A threonine on a strand of the target, a VOC family protein from Streptomyces, sat where CDR1 and CDR3 of the starting nanobody met. The site continued from that strand into an acidic turn, and also took in a proline-bearing loop and a short helix.

Target sequence: MSILKTYARLYADSVEQALPLLQQLTGSAEPDLRFTDGEVELVGIGDFLLFAGPPEERAKHMHASATVVVADLDDLTETLIAGGAVITEAATPAPTGRYLYARHVGGPEVEYVEWTPDLVQRIISQ

Starting nanobody: QVQLVESGGGLVQAGGSLRLSCAASGSISSIDNAGWYRQAPGKQRELVAAILIDGLRLYADSVKGRFTLSRDNAKNTVYLQMNSLKPEDTAVYYCNVNAGRNYWGQGTQVTVSS

Predicted structure:
């Protein structure tokens, strides 16, 4: 199994505005992941990944319909290409590991992420 | 407006230690994320260590137990203590800091001889 977790992506002006309802819906008191990318704050809670920040900055993230955490990004890439998907952004380092973007047949774009082992242990394996 | 000054790289024998520093200059109230990345010749840049806004520290598997990331908020400085260095640690090391914007250092060479 290569897929470890799938996030629904949400967008808001601020974490303070959006987070309370997500806490209520997921039953989670605290996010399990929180980090920043420029002026945008990314918050993982339950199966939601919240992108909070100025409209023009968070819009840069809105081209993808999902974020999918995988065990091995290189293996996933082979599967994606064999299946006819196009890698639109090659594997790039990030604070949480590395990510890429791929456009699936029919047009939807998905972010695929390989987390560091520490983060997998914390969020997936517990 | 914010500049990152990396220091502490150099040539060291296997088993040795180095401490990298990344000082952020300018009007910066706090560091949200900070981390170190490295790129060896012919390889992709990879994450070495990061500390996230919530204080979570993350390390690449290859450096766990040998490298320690820390920061001094009073000096707006991030450190990477690198112990038990191996030849495979040879790379250009880049500091990355998020403090309202993403900033990258110019890189500092670390060379570990066998």
């Amino acid at each position: 199994m290569s897929i470890l977790k799938t996030y629904a992506r949400l967008y808001a002006d601020s974490v303070e505005q959006a987070l309370p309802l997500l806490q209520q819906l997921t039953g989670s008191a605290e996010p399990d992941l929180r980090f920043t990318d420029g002026e945008v704050e990314l918050v993982g809670i339950g199966d939601f990944l919240l992108f909070a920040g100025p409209p023009e900055e968070r819009a840069k993230h809105m081209h993808a319909s999902a974020t999918v955490v995988v065990a091995d990004l290189d293996d996933l890439t082979e599967t994606l290409i064999a299946g006819g998907a196009v890698i639109t952004e090659a594997a790039t380092p990030a604070p949480t590991g590395r990510y890429l973007y791929a456009r699936h047949v029919g047009g939807p774009e998905v972010e695929y992420v390989e987390w560091t082992p520490d983060l997998v242990q914390r969020i997936i394996s517990q | 407006q914010v500049q990152l000054v990396e220091s502490g790289g150099g040539l060291v024998q296997a088993g040795g230690s180095l401490r990298l520093s990344c000082a952020a200059s300018g009007s910066i109230s706090s560091i949200d994320n900070a981390g170190w990345y490295r790129q060896a010749p012919g390889k992709q840049r990879e994450l070495v260590a990061a500390i996230l806004i919530d204080g979570l520290r993350l390390y690449a598997d290859s450096v766990k137990g040998r490298f320690t990331l820390s920061r001094d908020n009073a000096k707006n400085t991030v450190y990477l203590q690198m112990n038990s260095l191996k030849p495979e640690d040879t790379a250009v090391y880049y500091c990355n800091v998020n403090a309202g914007r993403n900033y990258w250092g110019q890189g500092t060479q670390v060379t570990v001889s066998s």

Structures and outcomes alike were computed rather than measured, with each effect judged by comparing predicted interfaces. Residues are numbered sequentially along each chain, not by an antibody scheme, and the parent sequence means the best design at the time.

The first mutant, Asn33His in CDR1, scored far below the starting design. The binder's Asn33 had rested against target Thr36 and hydrogen-bonded to both its side chain and its backbone. With histidine, the nanobody could not be placed reliably, which suggested that the larger, rigid ring could not reproduce the small amide's bonding geometry.

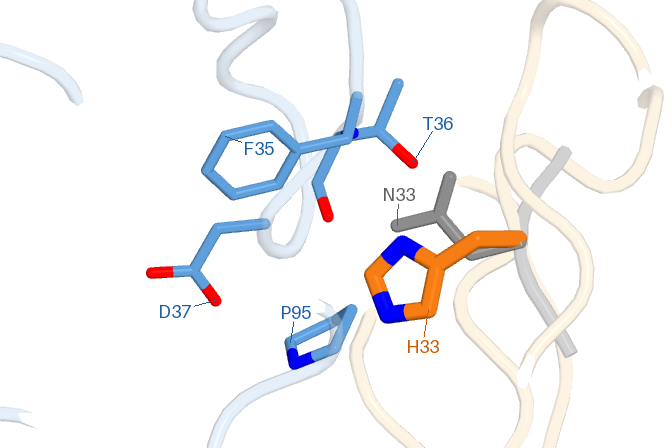
Asn33His laid onto the parent's pose near target Phe35, Thr36, Asp37 and Pro95, with the old side chain gray, the new one orange and target residues blue. Each close-up shows one of several predicted models, with close polar atoms joined by dashes; the text counts only contacts that most of the models share.

Tyr59Gly, in CDR2, left predicted affinity about the same and was not kept. Position 59 bonded to target Asp118 through its backbone, which glycine could do equally well. A few contacts elsewhere lapsed at no evident cost, including the salt bridge from binder Lys64 to Asp118.

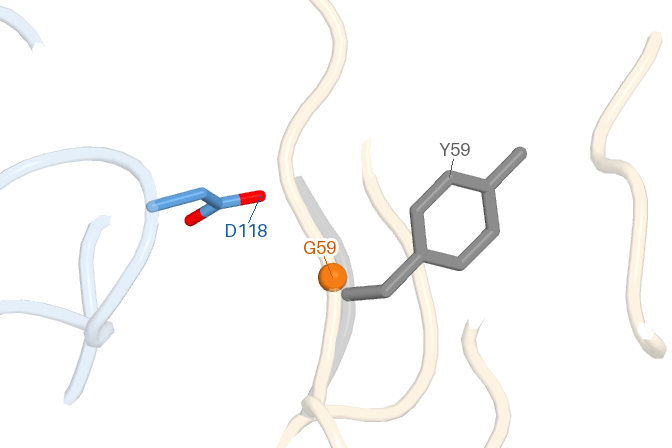
Tyr59Gly beside target Asp118.

The calculation strongly disfavored Leu58Trp, the neighboring CDR2 substitution. Leucine had leaned on Leu119 in the target's helix, whereas the tryptophan mutant had no dependable pose. The indole was probably too large for the space between that helix and the proline-bearing loop.

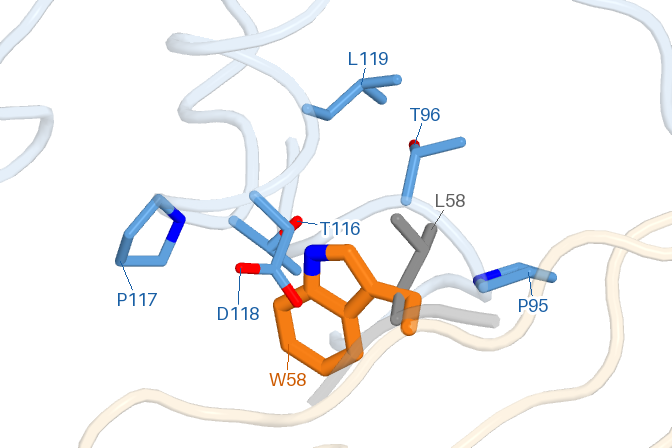
Leu58Trp laid onto the parent's pose, with target Pro95, Thr96 and Thr116 through Leu119.

Asn98Asp, in CDR3, came out ahead in the prediction and became the parent sequence. Aspartate preserved the asparagine's hydrogen bonds to target Thr36 and the backbone of Gly38, and added a bond to the backbone of Asp37. Backbone NH groups in a turn can cradle a carboxylate, and that fit apparently outweighed both the nearby negative charge of Asp37 and the loss of binder Tyr59's bond to target Asp118.

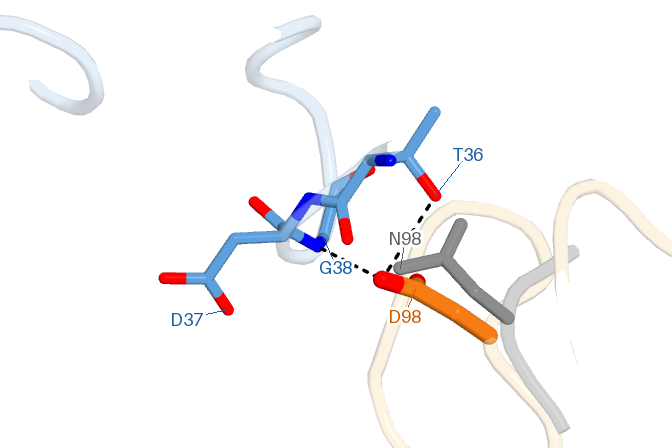
Asn98Asp with target Thr36, Asp37 and Gly38.

On this new parent, predicted affinity fell sharply with Leu58Met. Leucine had touched target Thr96 and Leu119, and methionine reached Pro95 and Thr116 as well. Elsewhere, binder Ile53 gained contact with the target strand and Tyr59 regained its backbone bond, while Lys64 no longer lay against target Asp118. These contacts did not explain so large a drop, and touching more of the target was evidently no guarantee of a better result.

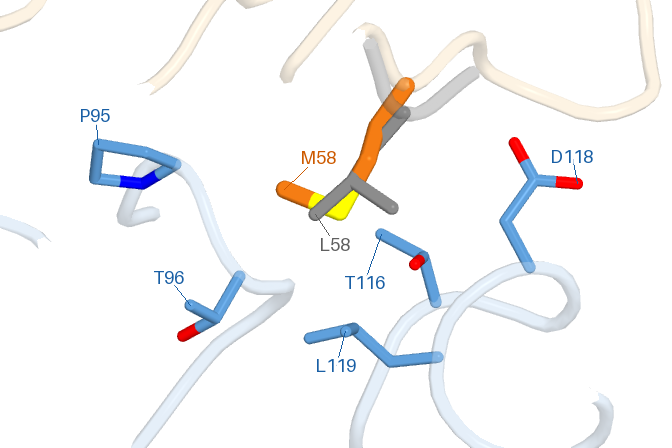
Leu58Met among target Pro95, Thr96, Thr116, Asp118 and Leu119.

Leu56Phe, in CDR2, was favored by the calculation and carried forward alongside Asp98. Where leucine had met only target Arg122, phenylalanine spread across Asp118, Leu119 and Arg122. A flat ring can cover a helix face and lie well against arginine, which may account for the gain. Binder Asn33 and Ile53 also picked up target Phe35, and Leu52 reached Pro95, although Leu58 lost touch with Thr96 and Leu119.

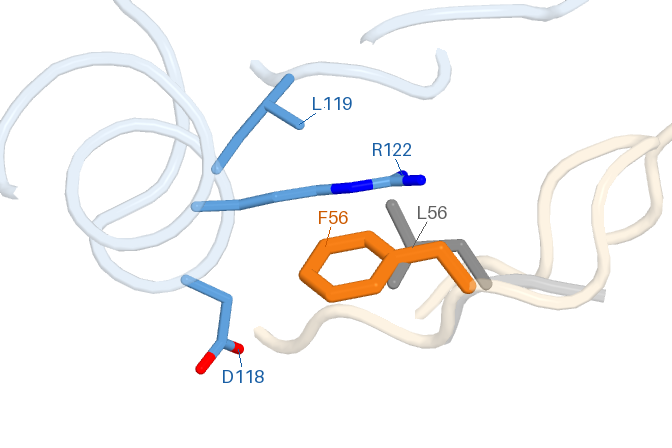
Leu56Phe with target Asp118, Leu119 and Arg122.

The CDR3 mutant Gly100Thr came out far behind the parent sequence in the prediction. Glycine had formed a main-chain hydrogen bond with the backbone of target Glu39, and with threonine no trustworthy arrangement of the complex emerged. A branched side chain may have crowded the turn or prevented a loop shape available to glycine.

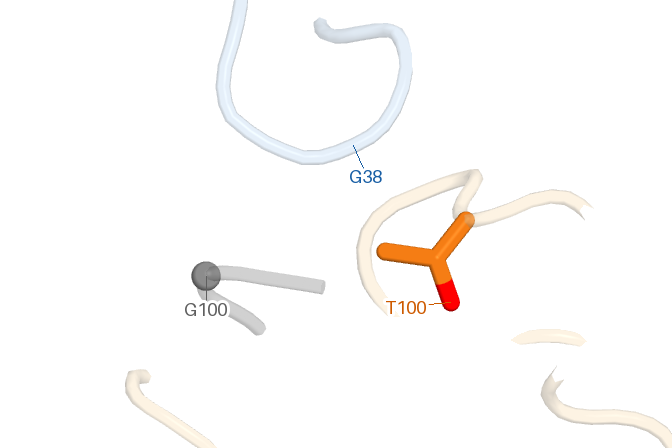
Gly100Thr laid onto the parent's pose beside target Gly38.

Tyr59Trp scored level with the parent sequence, so tyrosine stayed. The backbone bond to target Asp118, present again in the parent's model, persisted with tryptophan. Since neither removing nor enlarging the ring had mattered much, this side chain seemed to contribute little to the interface.

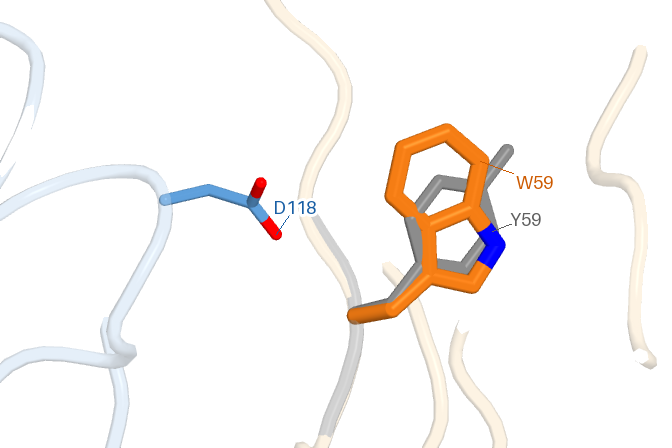
Tyr59Trp beside target Asp118.

Predicted affinity was much lower for Asp98Gln. Aspartate had bonded to target Thr36 and the backbone of Asp37 and Gly38, but the glutamine mutant could not be positioned with any certainty. Neutral asparagine had been accommodated here at the start, so the extra length of glutamine was a likelier cause than loss of charge alone.

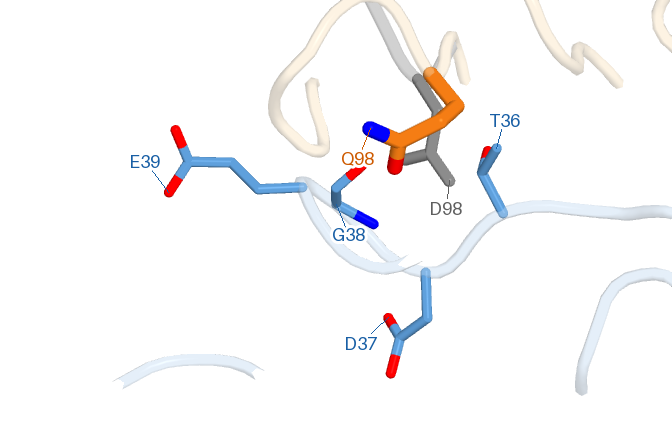
Asp98Gln laid onto the parent's pose, with target Thr36, Asp37, Gly38 and Glu39.

With Leu58Asn, predicted affinity rose, and the substitution joined Phe56 and Asp98 in the parent sequence. Leucine had by then been lying against target Thr116 and Asp118. Asparagine hydrogen-bonded to Thr116 and the backbone of Pro95 while nestling against Thr116 and Leu119. The space first occupied by a hydrophobic residue thus offered polar partners, and a compact amide could apparently satisfy them as leucine, methionine and tryptophan had not.

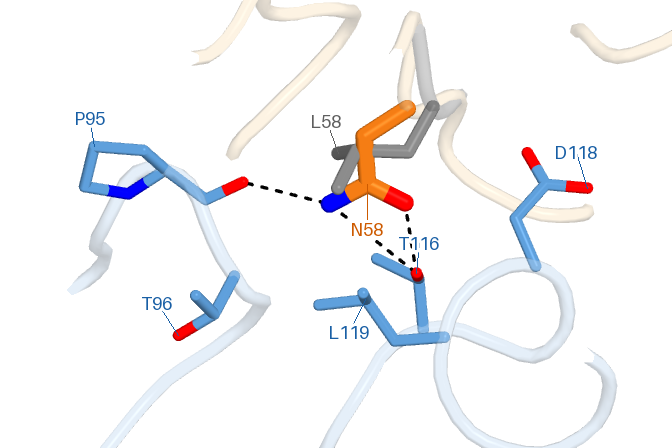
Leu58Asn among target Pro95, Thr96, Thr116, Asp118 and Leu119.

The calculation was indifferent to Arg57Pro in CDR2, and it was not adopted. Arginine and proline each only grazed target Asp118. Although both of its neighbors were sensitive to substitution, this position tolerated a lost charge and a stiffer backbone, presumably because it had so little to do with the target.

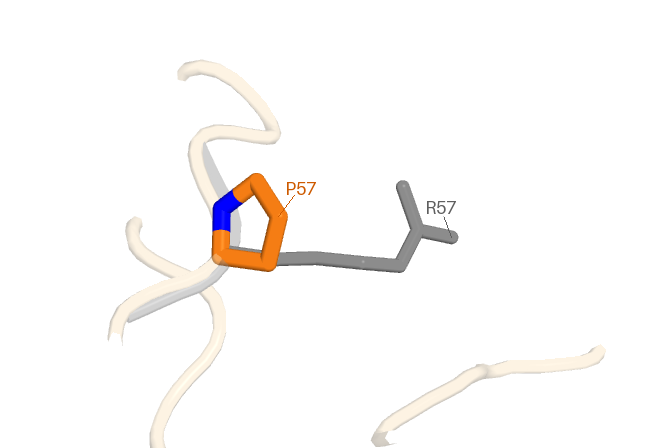
Arg57Pro, with no target residue near enough to be drawn.

Gly100Leu scored below the parent sequence. The backbone bond to target Glu39 disappeared, and leucine found no lasting contact in its place. Binder Ile53 and Asn58 gained bonds to the backbone of target Arg34 and Thr96, respectively, while binder Asp32, Asn58 and Tyr59 lost their respective contacts with Thr36, Leu119 and Asp118. Such scattered changes suggested that the nanobody had shifted to make room for the side chain.

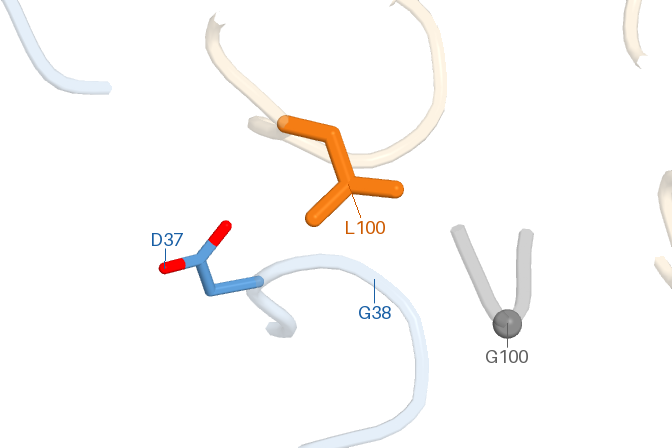
Gly100Leu near target Asp37 and Gly38, with the old binder laid onto the new pose.

Back in CDR1, Asn33Leu was disfavored by the calculation. Leucine retained contact with target Phe35 and reached Pro95, but gave up all of the asparagine's interactions with Thr36, and neighboring binder Asp32 lost that threonine too. Because leucine is close to asparagine in size, the result pointed to the missing hydrogen bonds as the likely cost.

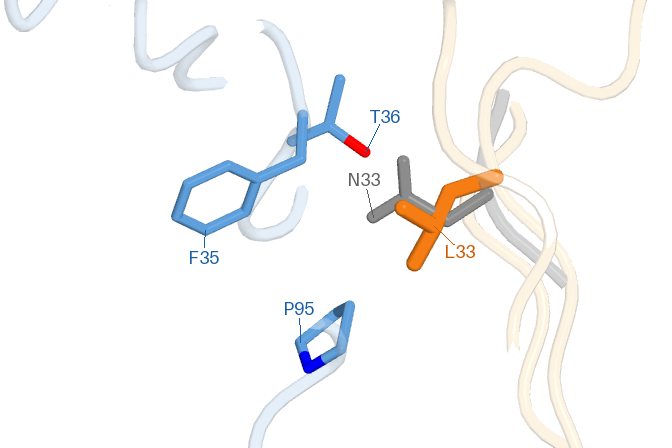
Asn33Leu with target Phe35, Thr36 and Pro95.

Gly100Gln lowered predicted affinity. Glutamine did touch target Gly38, but the backbone bond to Glu39 was lost, and the rest of the interface rearranged as it had with leucine at this position. Branched, hydrophobic and long polar side chains had now all fallen behind glycine, implying that this close approach was best made with no side chain.

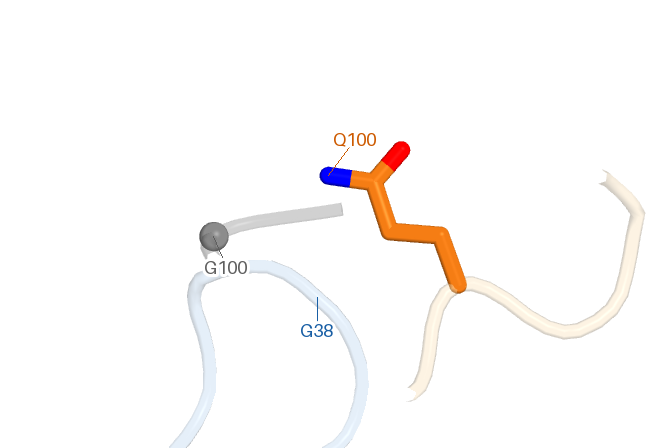
Gly100Gln near target Gly38, with the old binder laid onto the new pose.

The Asp98Leu mutant scored far below the parent sequence. Leucine still lay against target Thr36, but the hydrogen bonds to that residue and to the backbone of Asp37 and Gly38 were gone. Binder Asp32, Asn58 and Tyr59 also lost contacts. A roughly similar shape seemed insufficient without oxygen atoms to accept bonds from the turn.

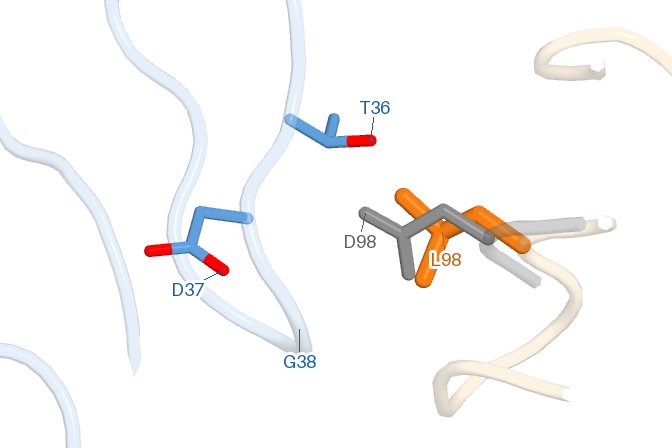
Asp98Leu with target Thr36, Asp37 and Gly38.

Asn33Phe came out far behind in the prediction. The ring touched target Thr36 without hydrogen-bonding to it, and the contact with Phe35 was lost. Among the losses elsewhere, binder Asp98 no longer bonded to the backbone of target Asp37. Phenylalanine and histidine had each cost more than leucine here, suggesting that bulk compounded the loss of the amide.

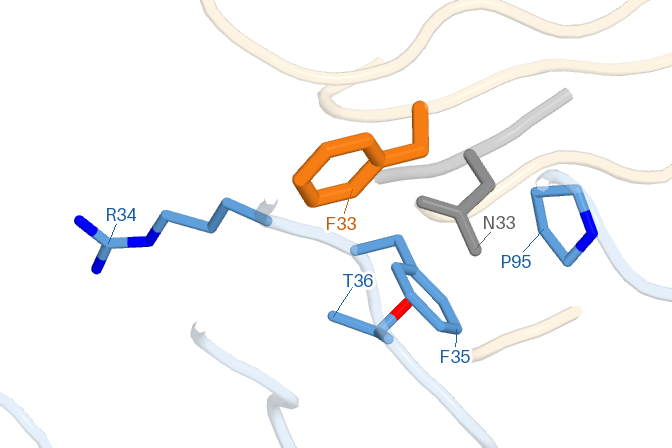
Asn33Phe with target Arg34, Phe35, Thr36 and Pro95.

The best design overall combined Leu56Phe, Leu58Asn and Asn98Asp. It scored far above the starting nanobody, and its interface was predicted with confidence.

Final nanobody: QVQLVESGGGLVQAGGSLRLSCAASGSISSIDNAGWYRQAPGKQRELVAAILIDGFRNYADSVKGRFTLSRDNAKNTVYLQMNSLKPEDTAVYYCNVDAGRNYWGQGTQVTVSS

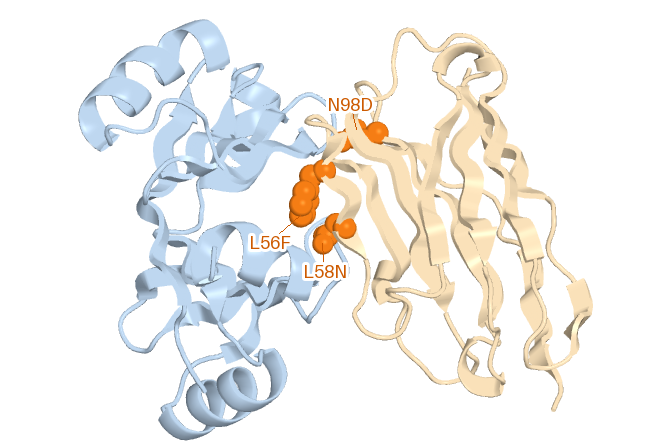
The final complex, with the target pale blue, the binder pale orange and the side chains that differ from the start shown as orange spheres.

Around target Thr36 and the following turn, the predictions favored short polar side chains and close backbone contact. That meant asparagine at binder position 33 to bond with Thr36, aspartate at 98 to engage Thr36 and the backbone of Asp37 and Gly38, and glycine at 100 to pair with the backbone of Glu39. Toward the target's helix, they favored phenylalanine at 56 across Asp118, Leu119 and Arg122, and asparagine at 58 to link Pro95 with Thr116. Binder Tyr37, Arg45, Leu47, Ala50 and Leu52 covered the target's Pro93 to Pro95 loop, and Asp54 formed a salt bridge with Arg122, though none of these was varied.

Binder positions 57 and 59 tolerated the substitutions tried but offered no gain. The calculations argued against rings or hydrophobic residues at 33, longer or nonpolar residues at 98, large hydrophobic residues at 58, and added side chains at 100.